Engineer: The target is an HTH hxlR-type domain-containing protein from Pseudomonadota: MILLDSLGKRWTLRIMWELRNGPFTFRALQESCDMLSPTTLNARLGDLKALGIIEHQSAGYQLSAKGLELAKVMTSLTDWANKEISPRAKS

The starting antibody Fv, with heavy (HC) and light (LC) chains each numbered sequentially, is: VH: QVQLVQSGAEVKKPGSSVKVSCKASGGTIIGQLLSWVRQAPGQGLEYLGYILLDSGWTNYNEKFKGRVTITADKSTSTAYMELSSLRSEDTAVYYCARHHRSTLSSRPNVYVWGQGTMVTVSS VL: DVVMTQSPLSLPVTLGQPASISCRSSQSLYMLDLKNDLNWFQQRPGQSPRRLIYKASTRDSGVPDRFSGSGSGTDFTLKISRVEAEDVGVYYCMQFLFAPITFGQGTKLEIK

The predicted pose of the binder on its target:
């Protein structure tokens, strides 16, 4: 898991995760994030755009190629954490 | 409760096209994904593609890219799948399925299938 | 693409006995909430598929409690504690962690 200042802010990783399988409009992201305030959502999308993790197109916000790679890295980190840090949660 | 009703069975000749419809009985389209899946006789489920109902954005199985087109009409709550250049191997039951895109949302996690549409391709 | 592999592909079972179906994915299905994007569908003869289990172990609404899901990472199991006649059909595992959607080959459950 990458814990940069921008990625560590509340909702940033959640938004990136939601975008893994296609674009979201602003309203659809807001709904998927339990009606997150427009101000907060806009700030997080701005951060992600500045990092080159997301793009905004006619269908909405979507992961860039870099953003999709990062999302896949995060699943590897989750798998490692389950095996190494959470010994009571054996699969 | 959302229901998906598909168009009726079709018999087609090789080389033609088929367009199957899938009408929803209501519900919001925000955050909703509709997929098309087929099943040849005696075979398993095969994914064709999906459409994001709020934006119209599509993703296609690479095997069918170039032959399949998925669209939606928000005003009639109807999605369509068109498969062109039909072959006998395309004989199958075609299903639409719909669910919310987010698995992390606090909203109810509902997954709905249409009744299926038999498409027969014969010479 | 994530490859989903089921075993067995054919499962004859005596009424009232347990049944167990395995599904293996070619990569981890963990999500950010540490649950797994693994779904189980039932298709009775002549019917559309119906979801039984999502997130590996959560029963869908209206699904009898004799159905249970377990597993994590790459290895998952659907269990039926006591098979009933209405359970005849084909069972599929499915993932949508990353596109495209992929299904297992199906397991045909029959009463012997």
């Amino acid at each position: 898991m990458i814990l940069l200042d921008s990625l560590g802010k509340r909702w940033t990783l959640r938004i990136m995760w939601e975008l893994r399988n296609g674009p979201f409009t602003f309203r659809a992201l807001q709904e998927s994030c339990d009606m997150l305030s427009p101000t907060t959502l806009n700030a997080r999308l701005g951060d992600l755009k500045a990092l080159g993790i997301i793009e905004h197109q006619s269908a909405g916000y979507q992961l860039s190629a870099k953003g999709l790679e990062l999302a896949k890295v995060m699943t590897s980190l989750t798998d490692w954490a389950n095996k190494e840090i959470s010994p009571r949660a054996k699969s | 409760q959302v229901q998906l009703v598909q168009s009726g069975a079709e018999v087609k000749k090789p080389g033609s096209s088929v367009k199957v419809s899938c009408k929803a009985s209501g519900g919001t389209i925000i955050g909703q994904l509709l997929s098309w899946v087929r099943q040849a006789p005696g075979q398993g489920l095969e994914y064709l593609g999906y459409i994001l109902l709020d934006s119209g954005w599509t993703n296609y199985n690479e095997k069918f890219k170039g032959r399949v087109t998925i669209t939606a009409d928000k005003s009639t709550s109807t999605a369509y799948m068109e498969l062109s250049s039909l072959r006998s191997e395309d004989t199958a039951v075609y299903y639409c399925a719909r669910h919310h895109r987010s698995t992390l949302s606090s909203r109810p996690n509902v997954y709905v299938w249409g009744q299926g549409t038999m498409v027969t391709v014969s010479s | 693409d994530v490859v989903m592999t089921q075993s067995p592909l054919s499962l004859p079972v005596t009424l009232g006995q347990p049944a167990s179906i395995s599904c293996r994915s070619s990569q981890s299905l963990y999500m950010l909430d540490l649950k797994n994007d693994l779904n189980w569908f039932q298709q009775r003869p002549g019917q559309s598929p119906r979801r039984l289990i999502y997130k590996a172990s959560t029963r869908d609404s209206g699904v009898p409690d004799r159905f249970s899901g377990s597993g994590s990472g790459t290895d998952f199991t659907l269990k039926i504690s006591r098979v009933e006649a209405e359970d005849v059909g084909v069972y599929y595992c499915m993932q949508f962690l990353f596109a495209p959607i992929t299904f297992g080959q199906g397991t045909k459950l029959e009463i012997k």

Analyst: All structures and binding outcomes here are computed predictions, with no measurements behind them.

Engineer: What does LC Leu32→Met do? In CDR-L1, the leucine rests against target Trp17.

Analyst: It is predicted to be neutral, so leucine stays. Methionine keeps that contact and reaches target Leu13, while elsewhere HC His100 loses its hydrogen bond to target Glu31. Either hydrophobic side chain seems to suit this spot.

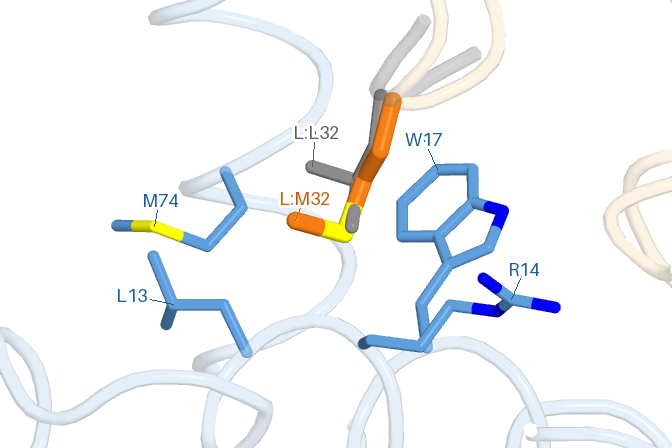
LC Leu32→Met near target Leu13, Arg14, Trp17 and Met74, with the old side chain gray, the new one orange and target residues blue. In every panel, a dashed line is a polar contact in that particular model; the discussion ignores those that don't recur across predictions.

Engineer: And HC Ser106→Asn, in CDR-H3? Serine hydrogen-bonds to target Asp34 through both backbone and side chain.

Analyst: Predicted affinity is about the same, and serine remains. Asparagine retains only the backbone bond, suggesting that the hydroxyl contributes little.

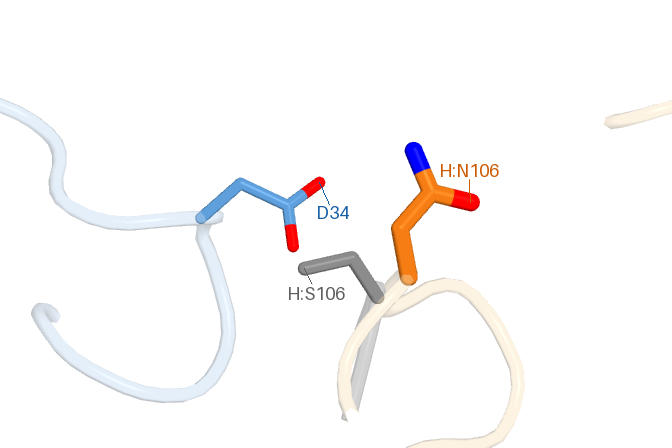
HC Ser106→Asn beside target Asp34.

Engineer: This mutant combines HC Leu52→Tyr and HC Leu104→Val. Leu52, in CDR-H2, touches target Pro23. Leu104, in CDR-H3, lies against target Arg14 and Trp17, with a backbone hydrogen bond to Arg14.

Analyst: The predicted effect is neutral, and neither is kept. Tyrosine adds contact with target Gly22 and bonds to the Asn21 backbone, but HC Arg101 loses its bonds to that same loop. The shorter valine no longer reaches target Trp17. Gains and losses may cancel.

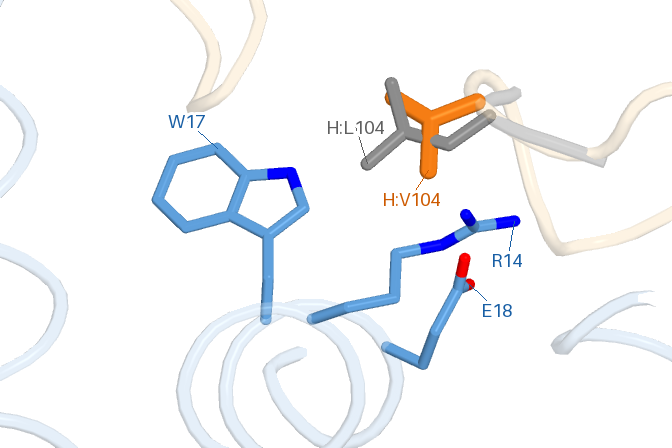
HC Leu104→Val with target Arg14, Trp17 and Glu18.

Engineer: What about HC Ser106→Arg with LC Phe96→Tyr? Serine bonds to target Asp34, while the CDR-L3 phenylalanine touches target Asn21 and bonds to it through its own backbone.

Analyst: There is no predicted gain or loss, so both are set aside. Each new residue keeps only the backbone bond. Arginine forms no modelled salt bridge with target Asp34, despite their opposite charges.

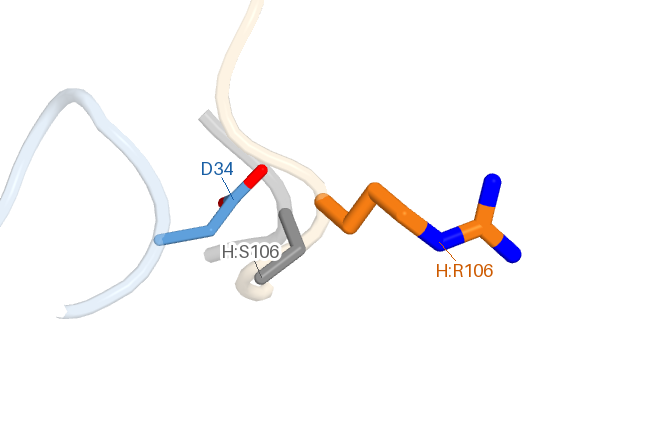
HC Ser106→Arg beside target Asp34.

Engineer: How does LC Tyr30→Val fare? This CDR-L1 tyrosine contacts target Asp79 and Asn82, hydrogen-bonding to the latter.

Analyst: Predicted affinity increases, making this the best design so far. Valine gives up that hydrogen bond but still touches both residues, and adds packing and a backbone bond to target Thr78. LC Leu34 also reaches target Ala81. The smaller side chain probably lets the loop settle closer to this helix.

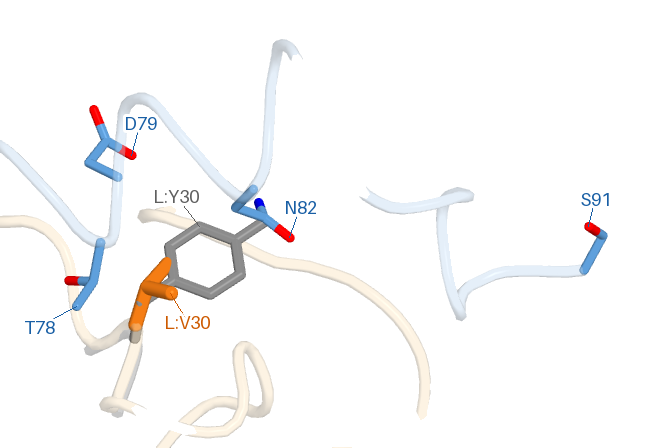
LC Tyr30→Val with target Thr78, Asp79 and Asn82.

Engineer: With LC Val30 in place, what do HC Gln32→Tyr and HC His100→Arg do? The CDR-H1 glutamine has no lasting target contact. The CDR-H3 histidine bonds to target Glu31 and touches Ser32.

Analyst: Together they are predicted to be neutral, and neither carries forward. Tyrosine also finds no stable partner, while arginine forms a salt bridge with target Glu31. Trading one polar interaction for another may bring little, since charged groups must shed water to pair.

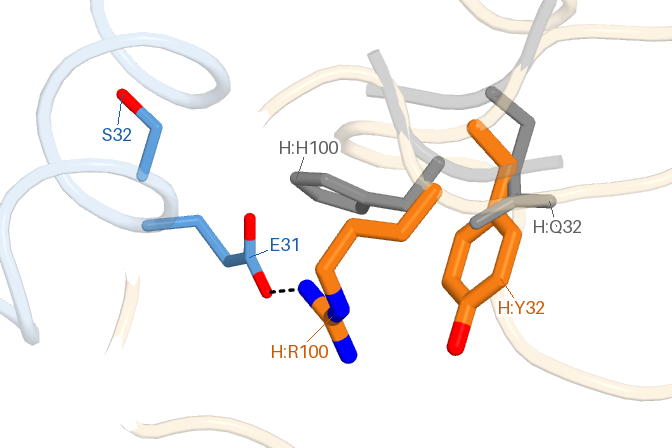
HC His100→Arg and HC Gln32→Tyr with target Glu31 and Ser32.

Engineer: Consider HC Leu52→Ile with LC Leu97→Ile. HC Leu52 now touches target Gly22 and Pro23. LC Leu97, in CDR-L3, meets target Trp17, and its backbone bonds to Arg20 and Asn21.

Analyst: The pair gives a predicted gain, and both join the best design so far. The isoleucines keep those contacts, except the bond to target Asn21. In CDR-H3, HC Thr103 gains a backbone bond to target Glu18, HC Ser102 meets target Ser32, and HC Leu104 picks up target Trp17. The benefit may come indirectly from how the loops sit, and neither change can be credited alone.

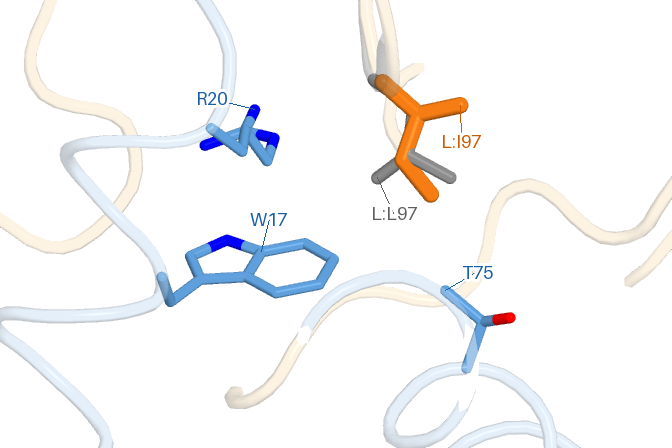
LC Leu97→Ile with target Trp17, Arg20 and Thr75.

Engineer: On that background, what about HC Ser106→Ala? Serine still bonds to target Asp34 through backbone and hydroxyl.

Analyst: Predicted affinity holds steady, and serine is retained. Alanine only grazes target Asp34, so even the backbone bond appears dispensable.

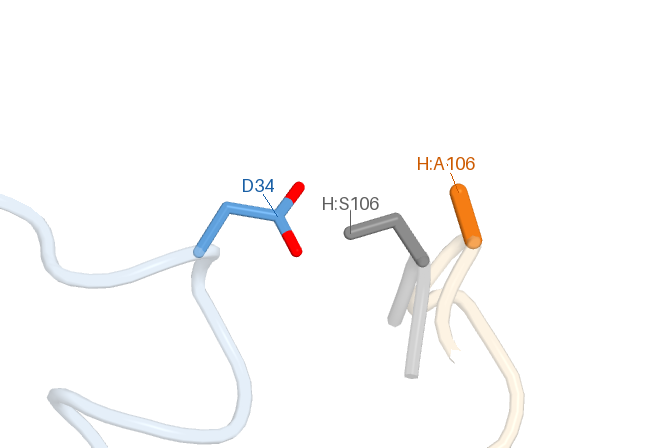
HC Ser106→Ala beside target Asp34.

Engineer: And HC Ser106→Thr, facing the same aspartate?

Analyst: This is predicted to be neutral too, and is not adopted. Threonine bonds to target Asp34 through its side chain alone. The position seems tolerant of both size and chemistry.

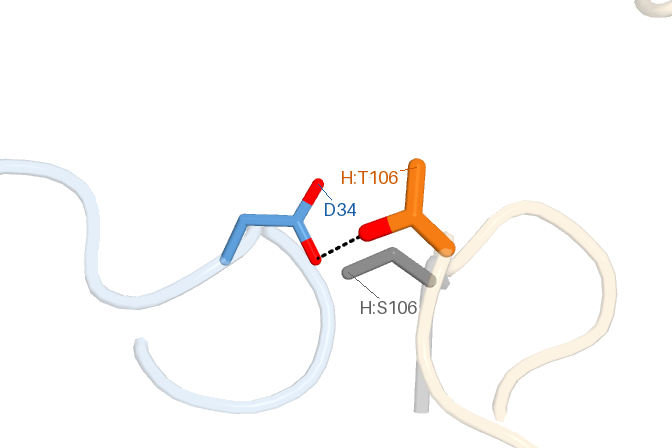
HC Ser106→Thr beside target Asp34.

Engineer: What happens with HC Leu104→Ile plus LC Phe98→Met? Leucine now touches target Arg14, Trp17 and Glu18, with backbone bonds to Arg14 and Glu18. The CDR-L3 phenylalanine nestles among target Trp17, Arg20, Leu68, Ala71, Lys72 and Thr75.

Analyst: Predicted affinity decreases, and the pair is dropped. Isoleucine retains only its packing against target Arg14, and methionine touches only target Arg20. HC Thr103 also loses its backbone bond to target Glu18. Both sites give up contacts, so this mutant alone cannot apportion the loss.

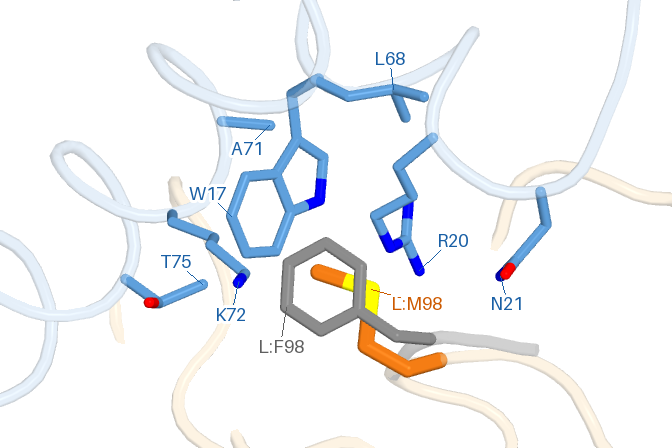
LC Phe98→Met, from the paired mutant, with target Trp17, Arg20, Leu68, Ala71, Lys72 and Thr75.

Engineer: What about LC Phe98→Met by itself, replacing the ring in that same pocket?

Analyst: The predicted effect is negative, so phenylalanine stays. Methionine again touches only target Arg20. A broad, rigid ring probably spans the space between these helices in a way a slim, flexible chain cannot. This change could explain the previous predicted loss without any harm from HC Ile104.

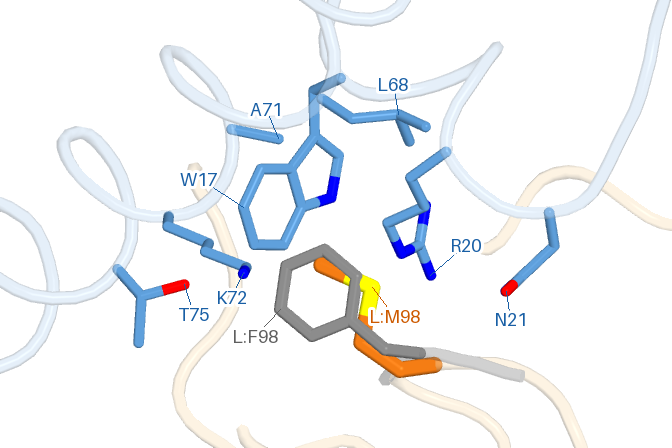
LC Phe98→Met alone, with target Trp17, Arg20, Leu68, Ala71, Lys72 and Thr75.

Engineer: Take HC Ile30→Tyr with HC Leu104→Gln. The CDR-H1 isoleucine lies along target Arg27, Ala28 and Glu31, and the leucine against target Arg14, Trp17 and Glu18.

Analyst: Predicted affinity is essentially unchanged, and neither is taken up. Tyrosine just brushes target Arg27, and glutamine keeps only packing against target Arg14. The contacts do not explain why these losses cost so little.

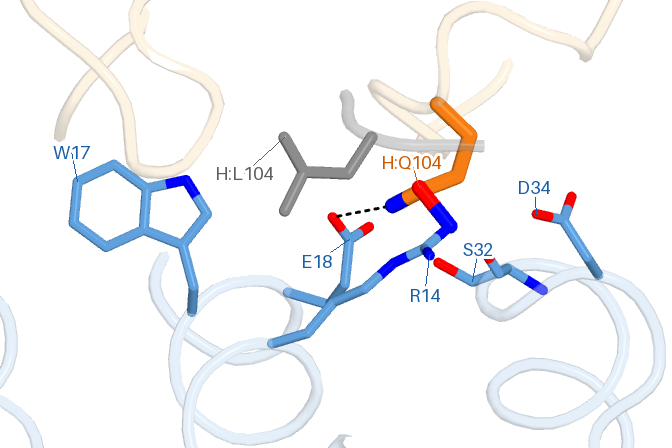
HC Leu104→Gln with target Arg14, Trp17, Glu18, Ser32 and Asp34.

Engineer: What follows from HC Gly31→Leu? This CDR-H1 glycine has only a glancing contact with target Ala28.

Analyst: It is predicted to be beneficial, and the mutant becomes the best design so far. Leucine fits against target Phe24, Ala28, Glu31 and Ser32, and the HC Ser105 backbone bonds to that of target Ser32. HC Leu104 and LC Leu34 lose some contacts, but filling the space left by glycine with a nonpolar side chain likely outweighs that.

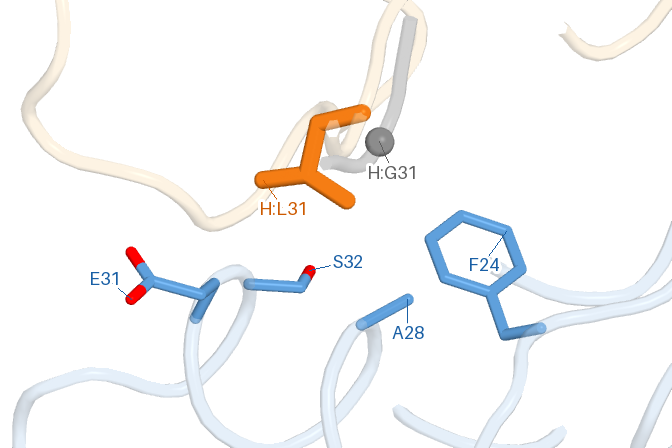
HC Gly31→Leu with target Phe24, Ala28, Glu31 and Ser32.

Engineer: Keeping HC Leu31, how about HC Ile30→Asp with LC Ile97→Met? HC Ile30 still touches target Arg27, Ala28 and Glu31. LC Ile97 contacts target Trp17, and its backbone bonds to Arg20.

Analyst: The result is a predicted loss, so both isoleucines remain. Aspartate loses the packing and puts a negative charge near target Glu31. Methionine keeps the old contacts, adding target Thr75 and a backbone bond to Asn21. Since the HC Tyr30 mutant tolerated lost packing, charge repulsion is a plausible cause, though neither change is isolated.

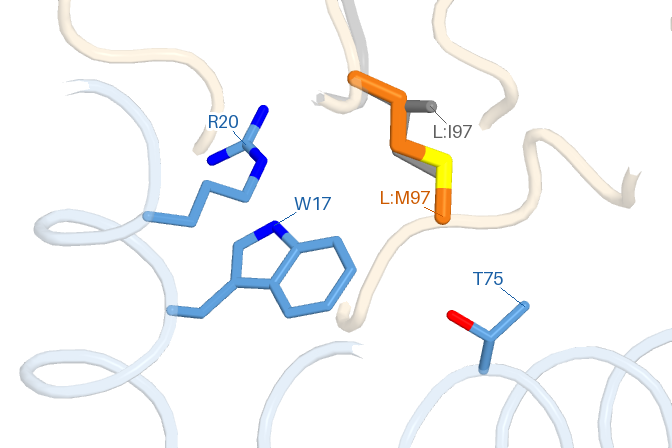
LC Ile97→Met with target Trp17, Arg20 and Thr75.

Engineer: And HC Arg107→Lys? This CDR-H3 arginine forms a salt bridge with target Glu31.

Analyst: The predicted effect is neutral, leaving arginine in place. Lysine makes the same bridge, so either positive side chain seems to serve.

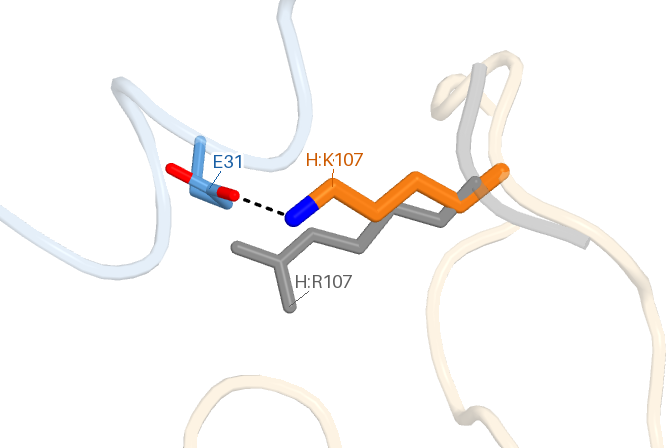
HC Arg107→Lys beside target Glu31.

Engineer: Which design ranks best overall?

Analyst: The one carrying LC Tyr30→Val, HC Leu52→Ile, LC Leu97→Ile and HC Gly31→Leu. Its predicted affinity is far higher than the starting design's, and its interface is modelled with confidence: VH: QVQLVQSGAEVKKPGSSVKVSCKASGGTIILQLLSWVRQAPGQGLEYLGYIILDSGWTNYNEKFKGRVTITADKSTSTAYMELSSLRSEDTAVYYCARHHRSTLSSRPNVYVWGQGTMVTVSS VL: DVVMTQSPLSLPVTLGQPASISCRSSQSLVMLDLKNDLNWFQQRPGQSPRRLIYKASTRDSGVPDRFSGSGSGTDFTLKISRVEAEDVGVYYCMQFIFAPITFGQGTKLEIK

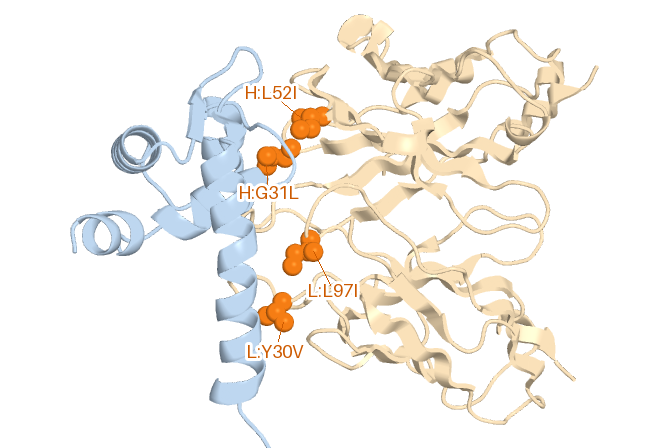
The whole final complex, with the target pale blue, the binder pale orange and side chains that differ from the start as orange spheres.

Engineer: What does this target want from a binder?

Analyst: The predictions favor nonpolar side chains shaped to fit its helices: an aromatic ring at LC 98 beside target Trp17 and Leu68, a compact valine at LC 30 against target Thr78, and leucine at HC 31 by target Phe24 and Ala28. Isoleucines at HC 52 and LC 97 are favored as a pair.

Around these, the modelled interface holds the target's Asn21 to Phe24 loop with HC Tyr50, Trp57 and Arg101, and target Glu18 with HC Ser102 and Thr103, though no mutant probes those positions. HC 107 accepts arginine or lysine opposite target Glu31, while HC 106 and, less certainly, HC 104 tolerate variety. The predictions argue against replacing the LC 98 ring with methionine, leaving bulky tyrosine at LC 30 or glycine at HC 31, and probably against a negative charge at HC 30, next to target Glu31.